# Nanobody design against a CdiI immunity protein domain-containing protein

Target sequence: MSQVQRREAVYDLIQLRCPLQEALARLSTFEWPSQEELATAFARDIGHALDEFWAGKISADDLCVWAEELQGREDIALNPEDRDFLADALFQLSTPEICGPADEVALALRVRLT

Starting nanobody, numbered sequentially along the chain: EVQLVESGGGLVKPGGSLRLSCAASGFTGEPEAMAWFRQAPGKEREFVSAIFSDGRTIYADSVKGRFTISRDNAKNSLYLQMNSLRAEDTAVYYCAAVLLLSDGAPVYYWGQGTLVTVSS

The predicted pose of the binder on its target:
């Protein structure tokens, strides 16, 4: 499978271009990730995920899994200009037992997105 | 000291309208956002709508086009105009506010809720 196909599958996840479980299934068909960063996540990707959550298109559990995946994948870089925000947002969304329920965290994170 | 008090809930037939109000008091500064959430019996609390200090609004897809959030800063009040009501809109509606402290930490305030029942 080509690096173009892999990069597209990573962007399907980052940008929620398709249902979360479909994106994860597609990604599972690729070899063990190299240390090469194929795609970049931006603050706007957090904003889109929050919008999907508020619309009811993804659940609180889905948002948590999504944040865990973006946080843990070696082939995803965080945009340097937004790195501190992105790292904090992904941590909060992936740890509701520490940071509070998704509906509160999502509202506060959206305030920080201009 | 901070209080959020909702009013305007009640019983309405499908297709009807209600206007919810939330009176806010005791804030030392303007909230960064105010929002409506709702919780139906046996379900998790869900987002309805928010309005931000810059005037931007967001809506859940299930209410978009039917509900309108607005804010009167002079009266320190938040409103939700609900039109074309459906049975699935039946819930306790909560007003919420978010302030950011000087270190950026959020503080959340919640009202006690007002019941909206949509039934024929």
């Amino acid at each position: 499978m080509s690096q173009v196909q892999r990069r597209e599958a990573v962007y399907d996840l980052i940008q929620l271009r398709c249902p979360l479980q479909e994106a994860l299934a597609r990604l599972s068909t690729f070899e063990w990730p190299s240390q090469e960063e194929l795609a970049t996540a931006f603050a706007r990707d957090i904003g889109h995920a929050l919008d999907e959550f508020w619309a009811g298109k993804i659940s609180a559990d889905d948002l948590c899994v999504w944040a865990e995946e973006l946080q843990g994948r070696e082939d995803i870089a965080l945009n340097p200009e937004d790195r501190d925000f992105l790292a904090d947002a992904l941590f909060q969304l992936s740890t509701p037992e520490i940071c509070g329920p998704a509906d509160e965290v999502a509202l506060a994170l959206r305030v920080r997105l201009t | 000291e901070v209080q959020l008090v909702e009013s305007g809930g009640g019983l309405v037939k499908p297709g009807g309208s209600l206007r919810l109000s939330c009176a806010a008091s005791g804030f030392t500064g303007e909230p960064e956002a105010m929002a409506w959430f709702r919780q139906a019996p046996g379900k998790e609390r869900e987002f309805v709508s928010a309005i931000f200090s810059d005037g931007r609004t967001i809506y859940a897809d299930s209410v978009k086009g039917r509900f309108t959030i607005s804010r009167d800063n002079a009266k320190n009040s938040l409103y939700l105009q609900m039109n074309s009501l459906r049975a699935e809109d039946t819930a306790v509606y909560y007003c919420a506010a978010v302030l950011l402290l000087s270190d950026g930490a959020p503080v959340y305030y919640w009202g006690q809720g007002t019941l909206v029942t949509v039934s024929s």

All structures and outcomes here come from computed predictions, not from measurements.

## Step 1: Ala50Ile

As far as predicted binding goes, Ala50Ile is detrimental. In the starting design, which is the first reference, this CDR2 alanine only grazes the target's Leu107. With isoleucine in its place, the binder has no reliable modelled position on the target. A branched side chain may be too bulky for the space, though there are no new contacts to confirm this. Ala50 stays.

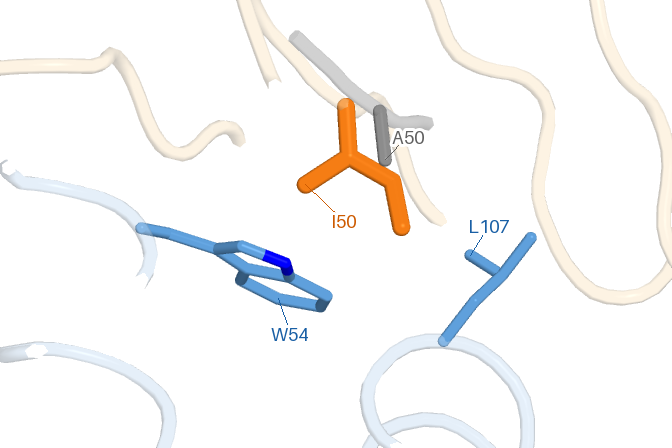
The Ala50Ile swap, with the old side chain in gray, the new one in orange, and target residues Trp54 and Leu107 in blue. Only one of the repeated predictions is pictured each time, with dashes for its possible hydrogen bonds; the text goes by what most predictions agree on, which may be fewer bonds.

## Step 2: Tyr108Asn

The Tyr108Asn variant is expected to show binding on par with the reference. The CDR3 tyrosine lies against the target's Glu104 and Ala108 and hydrogen-bonds to the Glu104 backbone. Asparagine gives up the packing but keeps that bond, which suggests that the bond matters more than the ring. Other contacts shift, and the binder's Trp110 loses its own hydrogen bond to target Glu104. The swap is not kept.

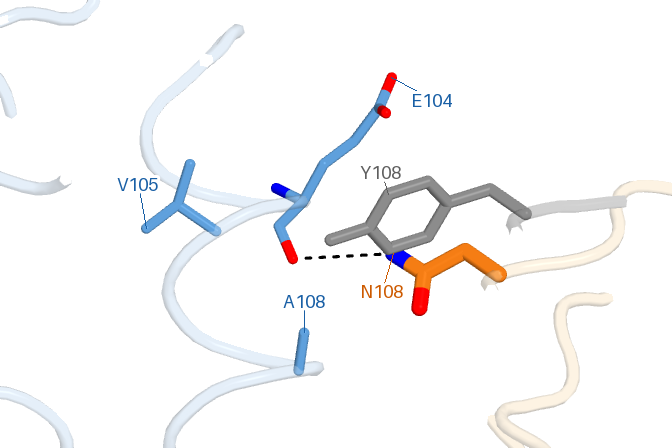
Tyr108Asn beside target residues Glu104, Val105 and Ala108.

## Step 3: Val98Trp

From the prediction, it seems that the Val98Trp variant binds far less strongly than the reference. Val98, in CDR3, makes a hydrophobic contact with the target's Leu107, whereas the tryptophan variant yields no dependable complex. The large indole probably cannot fit where valine sits, even though it too is hydrophobic. Val98 stays.

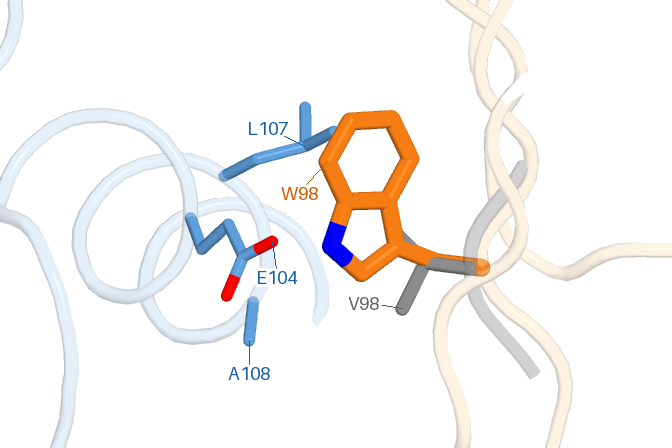
Val98Trp laid onto the earlier design's pose, with target residues Glu104, Leu107 and Ala108.

## Step 4: Glu32Asp

The modelled interface after Glu32Asp is plausibly more stable. This CDR1 residue touches the target's Val111 both before and after the swap, which keeps the charge and removes one methylene. Elsewhere, binder Ala35 now meets target Leu107, and binder Leu100 reaches target Arg112. The shorter side chain may let the binder settle closer to this helix. The variant becomes the reference.

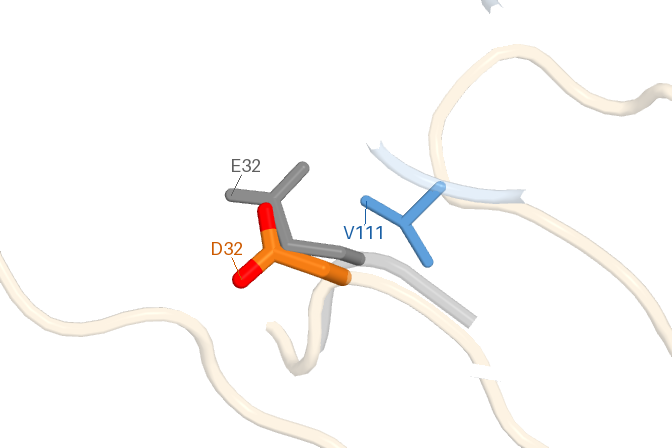
Glu32Asp next to the target's Val111.

## Step 5: Pro106Lys

For the Pro106Lys variant, the computed result is a large loss of binding relative to the reference. Pro106, in CDR3, rests on the target's small Ala108. With lysine, no trustworthy bound arrangement emerges. A long, charged side chain probably suits this nonpolar spot poorly, but the cause cannot be read from contacts. Pro106 stays.

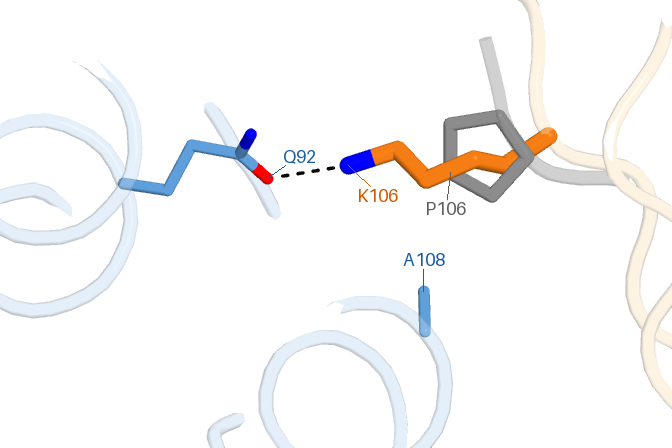
Pro106Lys with target residues Gln92 and Ala108.

## Step 6: Arg56Ser

The binder with Arg56Ser is predicted to outbind the reference. Arg56, in CDR2, holds a positive charge close to the target's Arg110, which is also positive. Serine is small and neutral and makes no lasting contact with the target, so the gain most likely comes from removing repulsion. The new reference carries both Glu32Asp and Arg56Ser.

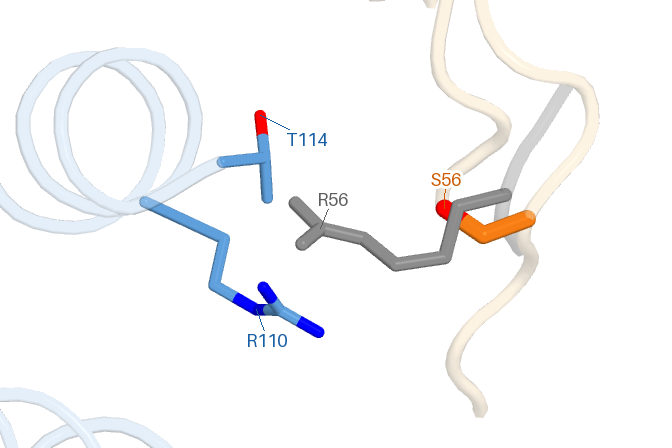
Arg56Ser with target residues Arg110 and Thr114.

## Step 7: Phe52Glu

In terms of predicted binding, Phe52Glu is detrimental. The CDR2 phenylalanine spreads its ring over the target's Leu107, Arg110 and Val111. Glutamate only brushes the latter two and forms no salt bridge with the arginine. Binder Ile58 picks up a contact with target Arg110, but this apparently cannot replace the lost nonpolar surface. Phe52 stays.

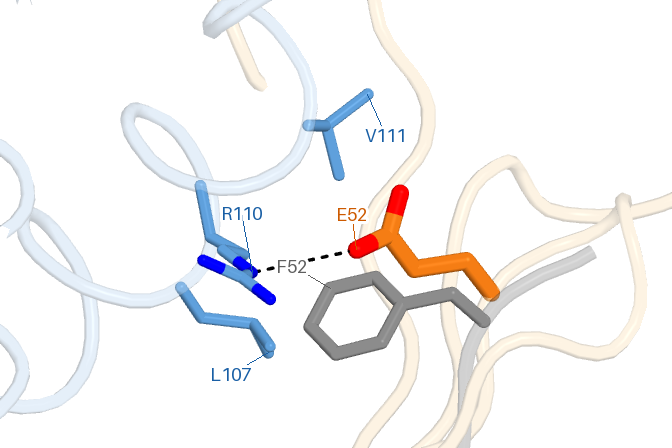
Phe52Glu with target residues Leu107, Arg110 and Val111.

## Step 8: Pro106Val

The Pro106Val variant is expected to bind on par with the reference. Valine keeps proline's contact with target Ala108 and also reaches target Arg112, so a compact nonpolar side chain appears sufficient at this CDR3 position. In the binder's framework, Arg45 moves its salt bridge from target Asp103 to Glu104, and Asp61 loses its bridge to target Lys57. With no net gain, the swap is dropped.

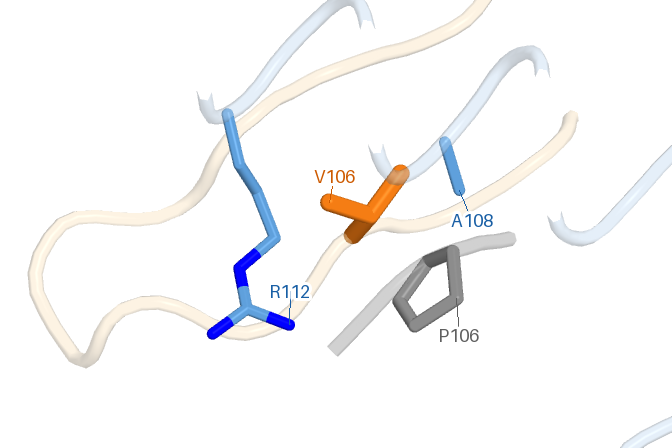
Pro106Val beside target residues Ala108 and Arg112.

## Step 9: Ala105Glu

As modelled, the Ala105Glu variant seems to bind about as strongly as the reference. Neither alanine nor glutamate at this CDR3 position stays in touch with the target, so the added charge presumably has no partner. Binder Leu100 loses its contact with target Arg112 at no evident cost. The reference is unchanged.

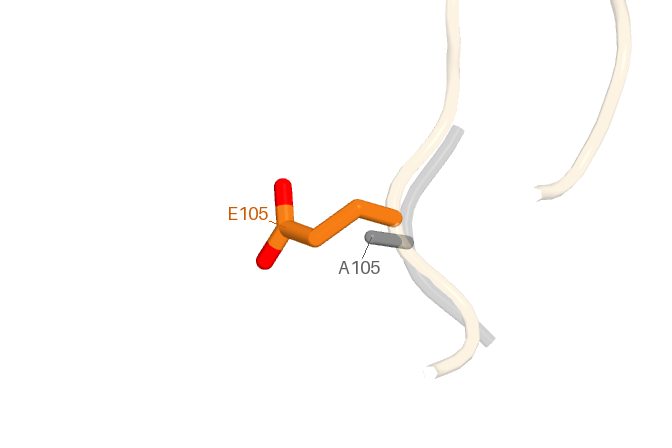
Ala105Glu, with no target residue close enough to be drawn.

## Step 10: Leu100Ala

The predicted interface after Leu100Ala is plausibly less stable. Leu100, in CDR3, leans on the target's Val111 and Arg112, and alanine holds on to neither. Binder Tyr108 also parts from target Ala108, while the framework salt bridges shift as in step 8. Leucine's length is probably needed to cover this end of the helix, and it is retained.

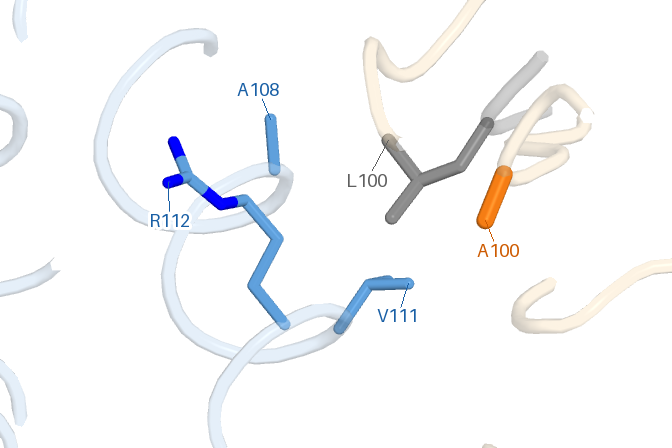
Leu100Ala with target residues Ala108, Val111 and Arg112.

## Step 11: Ala35Phe

Computed binding for the Ala35Phe variant shows a loss relative to the reference. Both side chains at this CDR1 position touch the target's Leu107. With the ring present, however, binder Leu100 and Tyr108 lose touch with target Arg112 and Ala108, respectively. The extra bulk may prop the two surfaces apart. Ala35 stays.

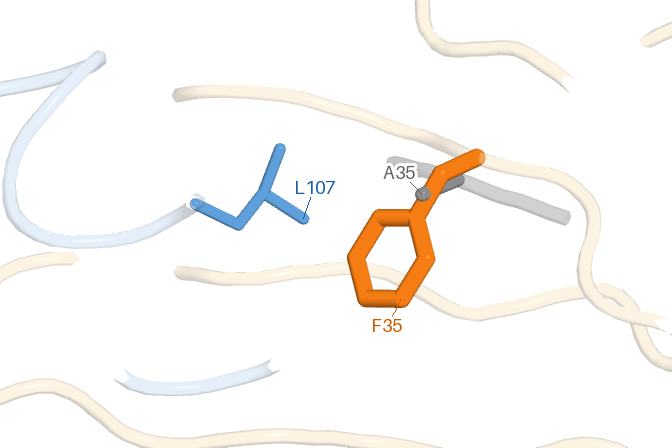
Ala35Phe next to the target's Leu107.

## Step 12: Ala35Leu

The binder with Ala35Leu is predicted to underperform the reference by a wide margin. Leucine, like alanine, meets target Leu107, but binder Phe52 leaves that residue and picks up target Thr114. Binder Phe37 likewise trades target Asp103 for Trp54, which suggests that the binder is pushed out of register. Since leucine fares worse than the larger phenylalanine, shape probably matters along with size. The swap is dropped.

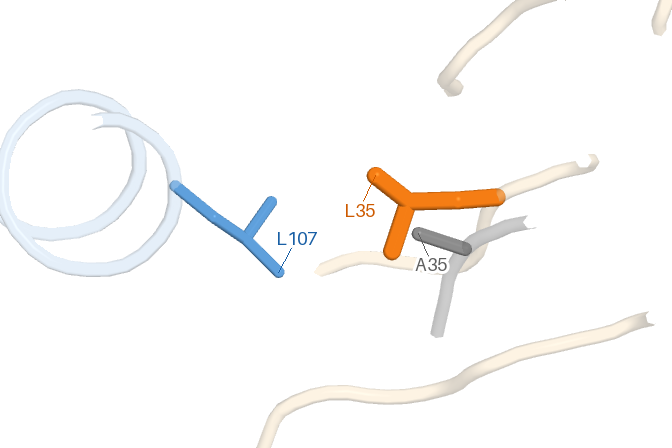
Ala35Leu next to the target's Leu107.

## Step 13: Phe52Asp

As far as modelled binding goes, Phe52Asp is detrimental. Where the ring covers the target's Leu107, Arg110 and Val111, aspartate merely skims Arg110 and Thr114. As with glutamate, an acid seems a poor exchange for hydrophobic packing, even with a positive target residue nearby. The reference keeps phenylalanine.

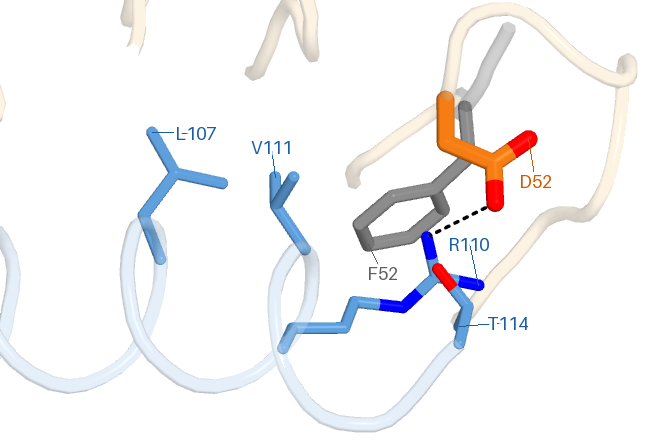
Phe52Asp with target residues Leu107, Arg110, Val111 and Thr114.

## Step 14: Tyr108Lys

The Tyr108Lys variant is expected to show much weaker binding than the reference. Lysine still lies along the target's Glu104 and even forms a salt bridge with it. However, the hydrogen bond to that residue's backbone is gone, as is the contact with target Ala108, and binder Trp110 no longer hydrogen-bonds to target Glu104. The neutral asparagine variant shares those last two losses, which points to the backbone bond as a likely cause. Tyr108 stays.

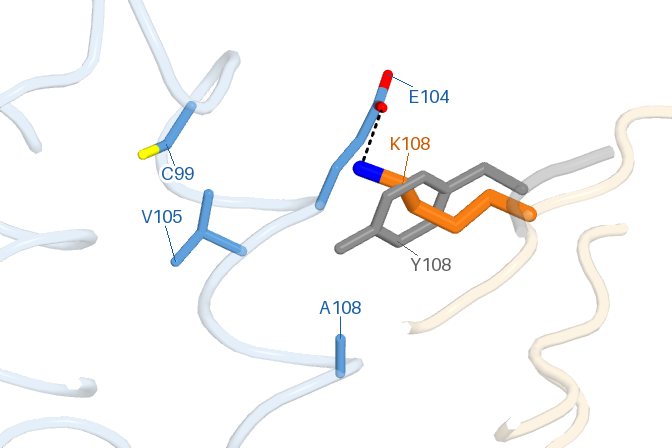
Tyr108Lys with target residues Cys99, Glu104, Val105 and Ala108.

## Step 15: Phe52Arg

It seems from the prediction that the Phe52Arg variant binds far less strongly than the reference. Arginine keeps the contact with target Val111 and hydrogen-bonds to the backbone of target Leu113, but it abandons the target's Leu107 and Arg110. Binder Ile58 and Asp61 also come away from target Trp54 and Ala55. A positive charge near target Arg110 may compound the loss of the ring, which would explain why arginine does worse than either acid. The swap is dropped.

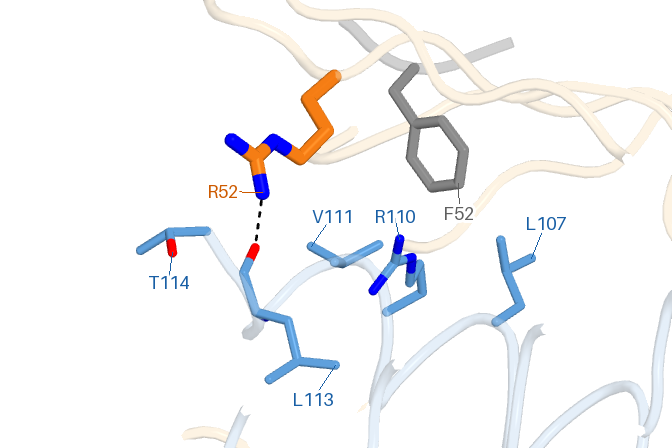
Phe52Arg with target residues Leu107, Arg110, Val111, Leu113 and Thr114.

## Step 16: Asp32Tyr

The computed interface after Asp32Tyr is plausibly less stable. Tyrosine touches the target's Val111 just as aspartate does. The framework salt bridges shift as in step 8, and binder Leu100 lets go of target Arg112, but both changes also occur in neutral variants. The contacts therefore do not explain the loss, although the ring may be too large for this CDR1 site. Asp32 stays.

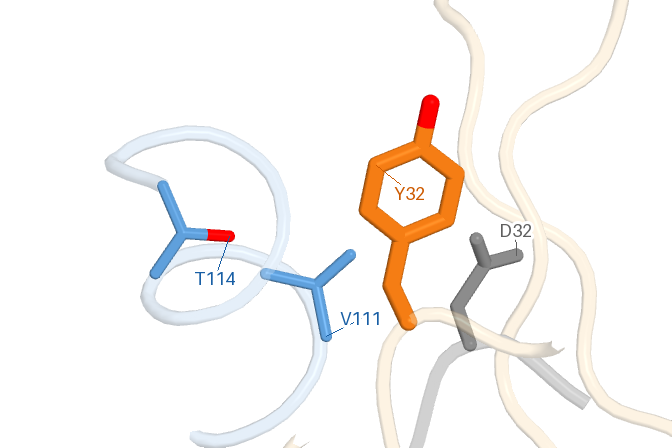
Asp32Tyr with target residues Val111 and Thr114.

## Step 17: Asp32Asn

For the Asp32Asn variant, the predicted result is parity with the reference in binding. Asparagine keeps the contact with target Val111, and the changes elsewhere are the same as with tyrosine. Since asparagine has aspartate's size without its charge, this position appears to depend more on a short side chain than on an acidic one. The reference is unchanged.

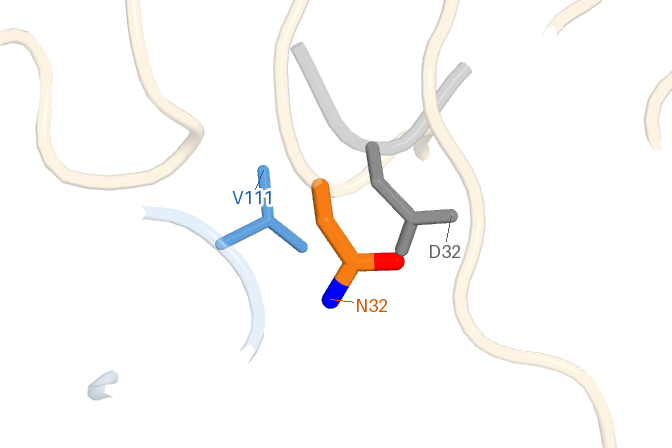
Asp32Asn next to the target's Val111.

## Step 18: Ile58Val

The binder with Ile58Val is predicted to outbind the reference. Both residues at this CDR2 position sit against the target's Trp54, and valine offers the same branched, nonpolar character with one carbon fewer. The only contact change is that binder Leu100 no longer reaches target Arg112, which does not account for the gain. Valine may simply fit the indole more comfortably. The swap joins the reference.

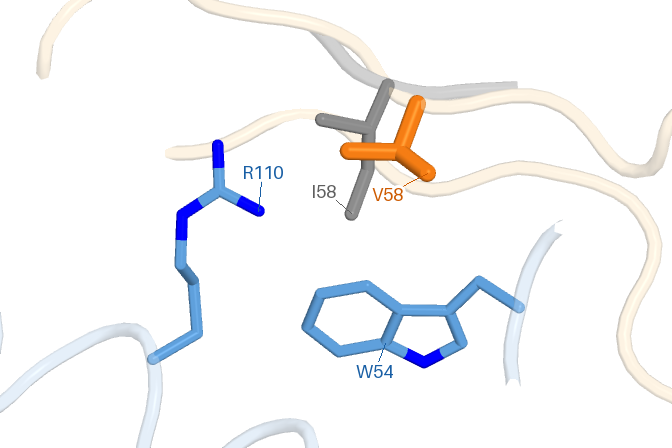
Ile58Val with target residues Trp54 and Arg110.

## Step 19: Tyr108Leu

For predicted binding, Tyr108Leu is strongly detrimental. Leucine stays against the target's Glu104, but it loses target Ala108 and has no polar group to offer the Glu104 backbone. Among the swaps at this position, asparagine keeps the backbone hydrogen bond and is tolerated, while lysine and leucine lose it and fall far behind. That bond is thus probably the tyrosine's main contribution. Tyr108 stays.

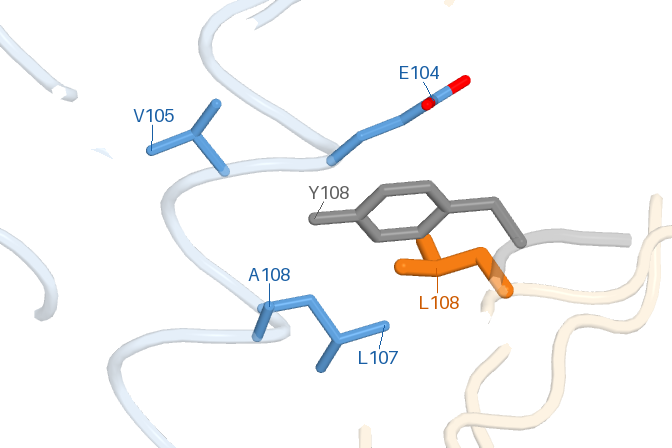
Tyr108Leu with target residues Glu104, Val105, Leu107 and Ala108.

## The final design

The best design combines Glu32Asp, Arg56Ser and Ile58Val. It is predicted to bind far better than the starting nanobody, and its interface is modelled with confidence.

Final sequence: EVQLVESGGGLVKPGGSLRLSCAASGFTGEPDAMAWFRQAPGKEREFVSAIFSDGSTVYADSVKGRFTISRDNAKNSLYLQMNSLRAEDTAVYYCAAVLLLSDGAPVYYWGQGTLVTVSS

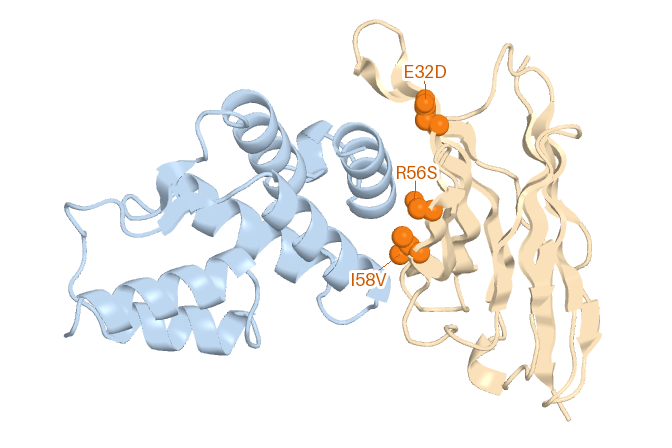
The whole final complex, with the target in pale blue, the binder in pale orange and the side chains that differ from the start as orange spheres.

## What this target wants from a binder

The predictions favor a close nonpolar fit along the target helix bearing Leu107, Ala108 and Val111. On the binder, that means an aromatic ring at 52, a side chain with leucine's reach at 100, valine at 98, and a compact proline or valine at 106. Alanine is preferred at 35 and 50. Added bulk at 35, 50 or 98 is disfavored, as are charged residues at 52 and lysine at 106.

The main polar anchor appears to be the hydrogen bond from binder position 108 to the backbone of target Glu104. Tyrosine or asparagine can supply it, and lysine's salt bridge is no substitute. In the final model, binder Trp110 also hydrogen-bonds to target Glu104, binder Arg45 pairs with target Asp103, and binder Phe37, Phe47 and Asp61 extend the interface, although no swap tests these framework residues.

Elsewhere, the predictions favor trimming the binder's side chains: a short aspartate or asparagine at 32 beside target Val111, valine at 58 against target Trp54, and a small neutral residue at 56 that keeps positive charge away from target Arg110.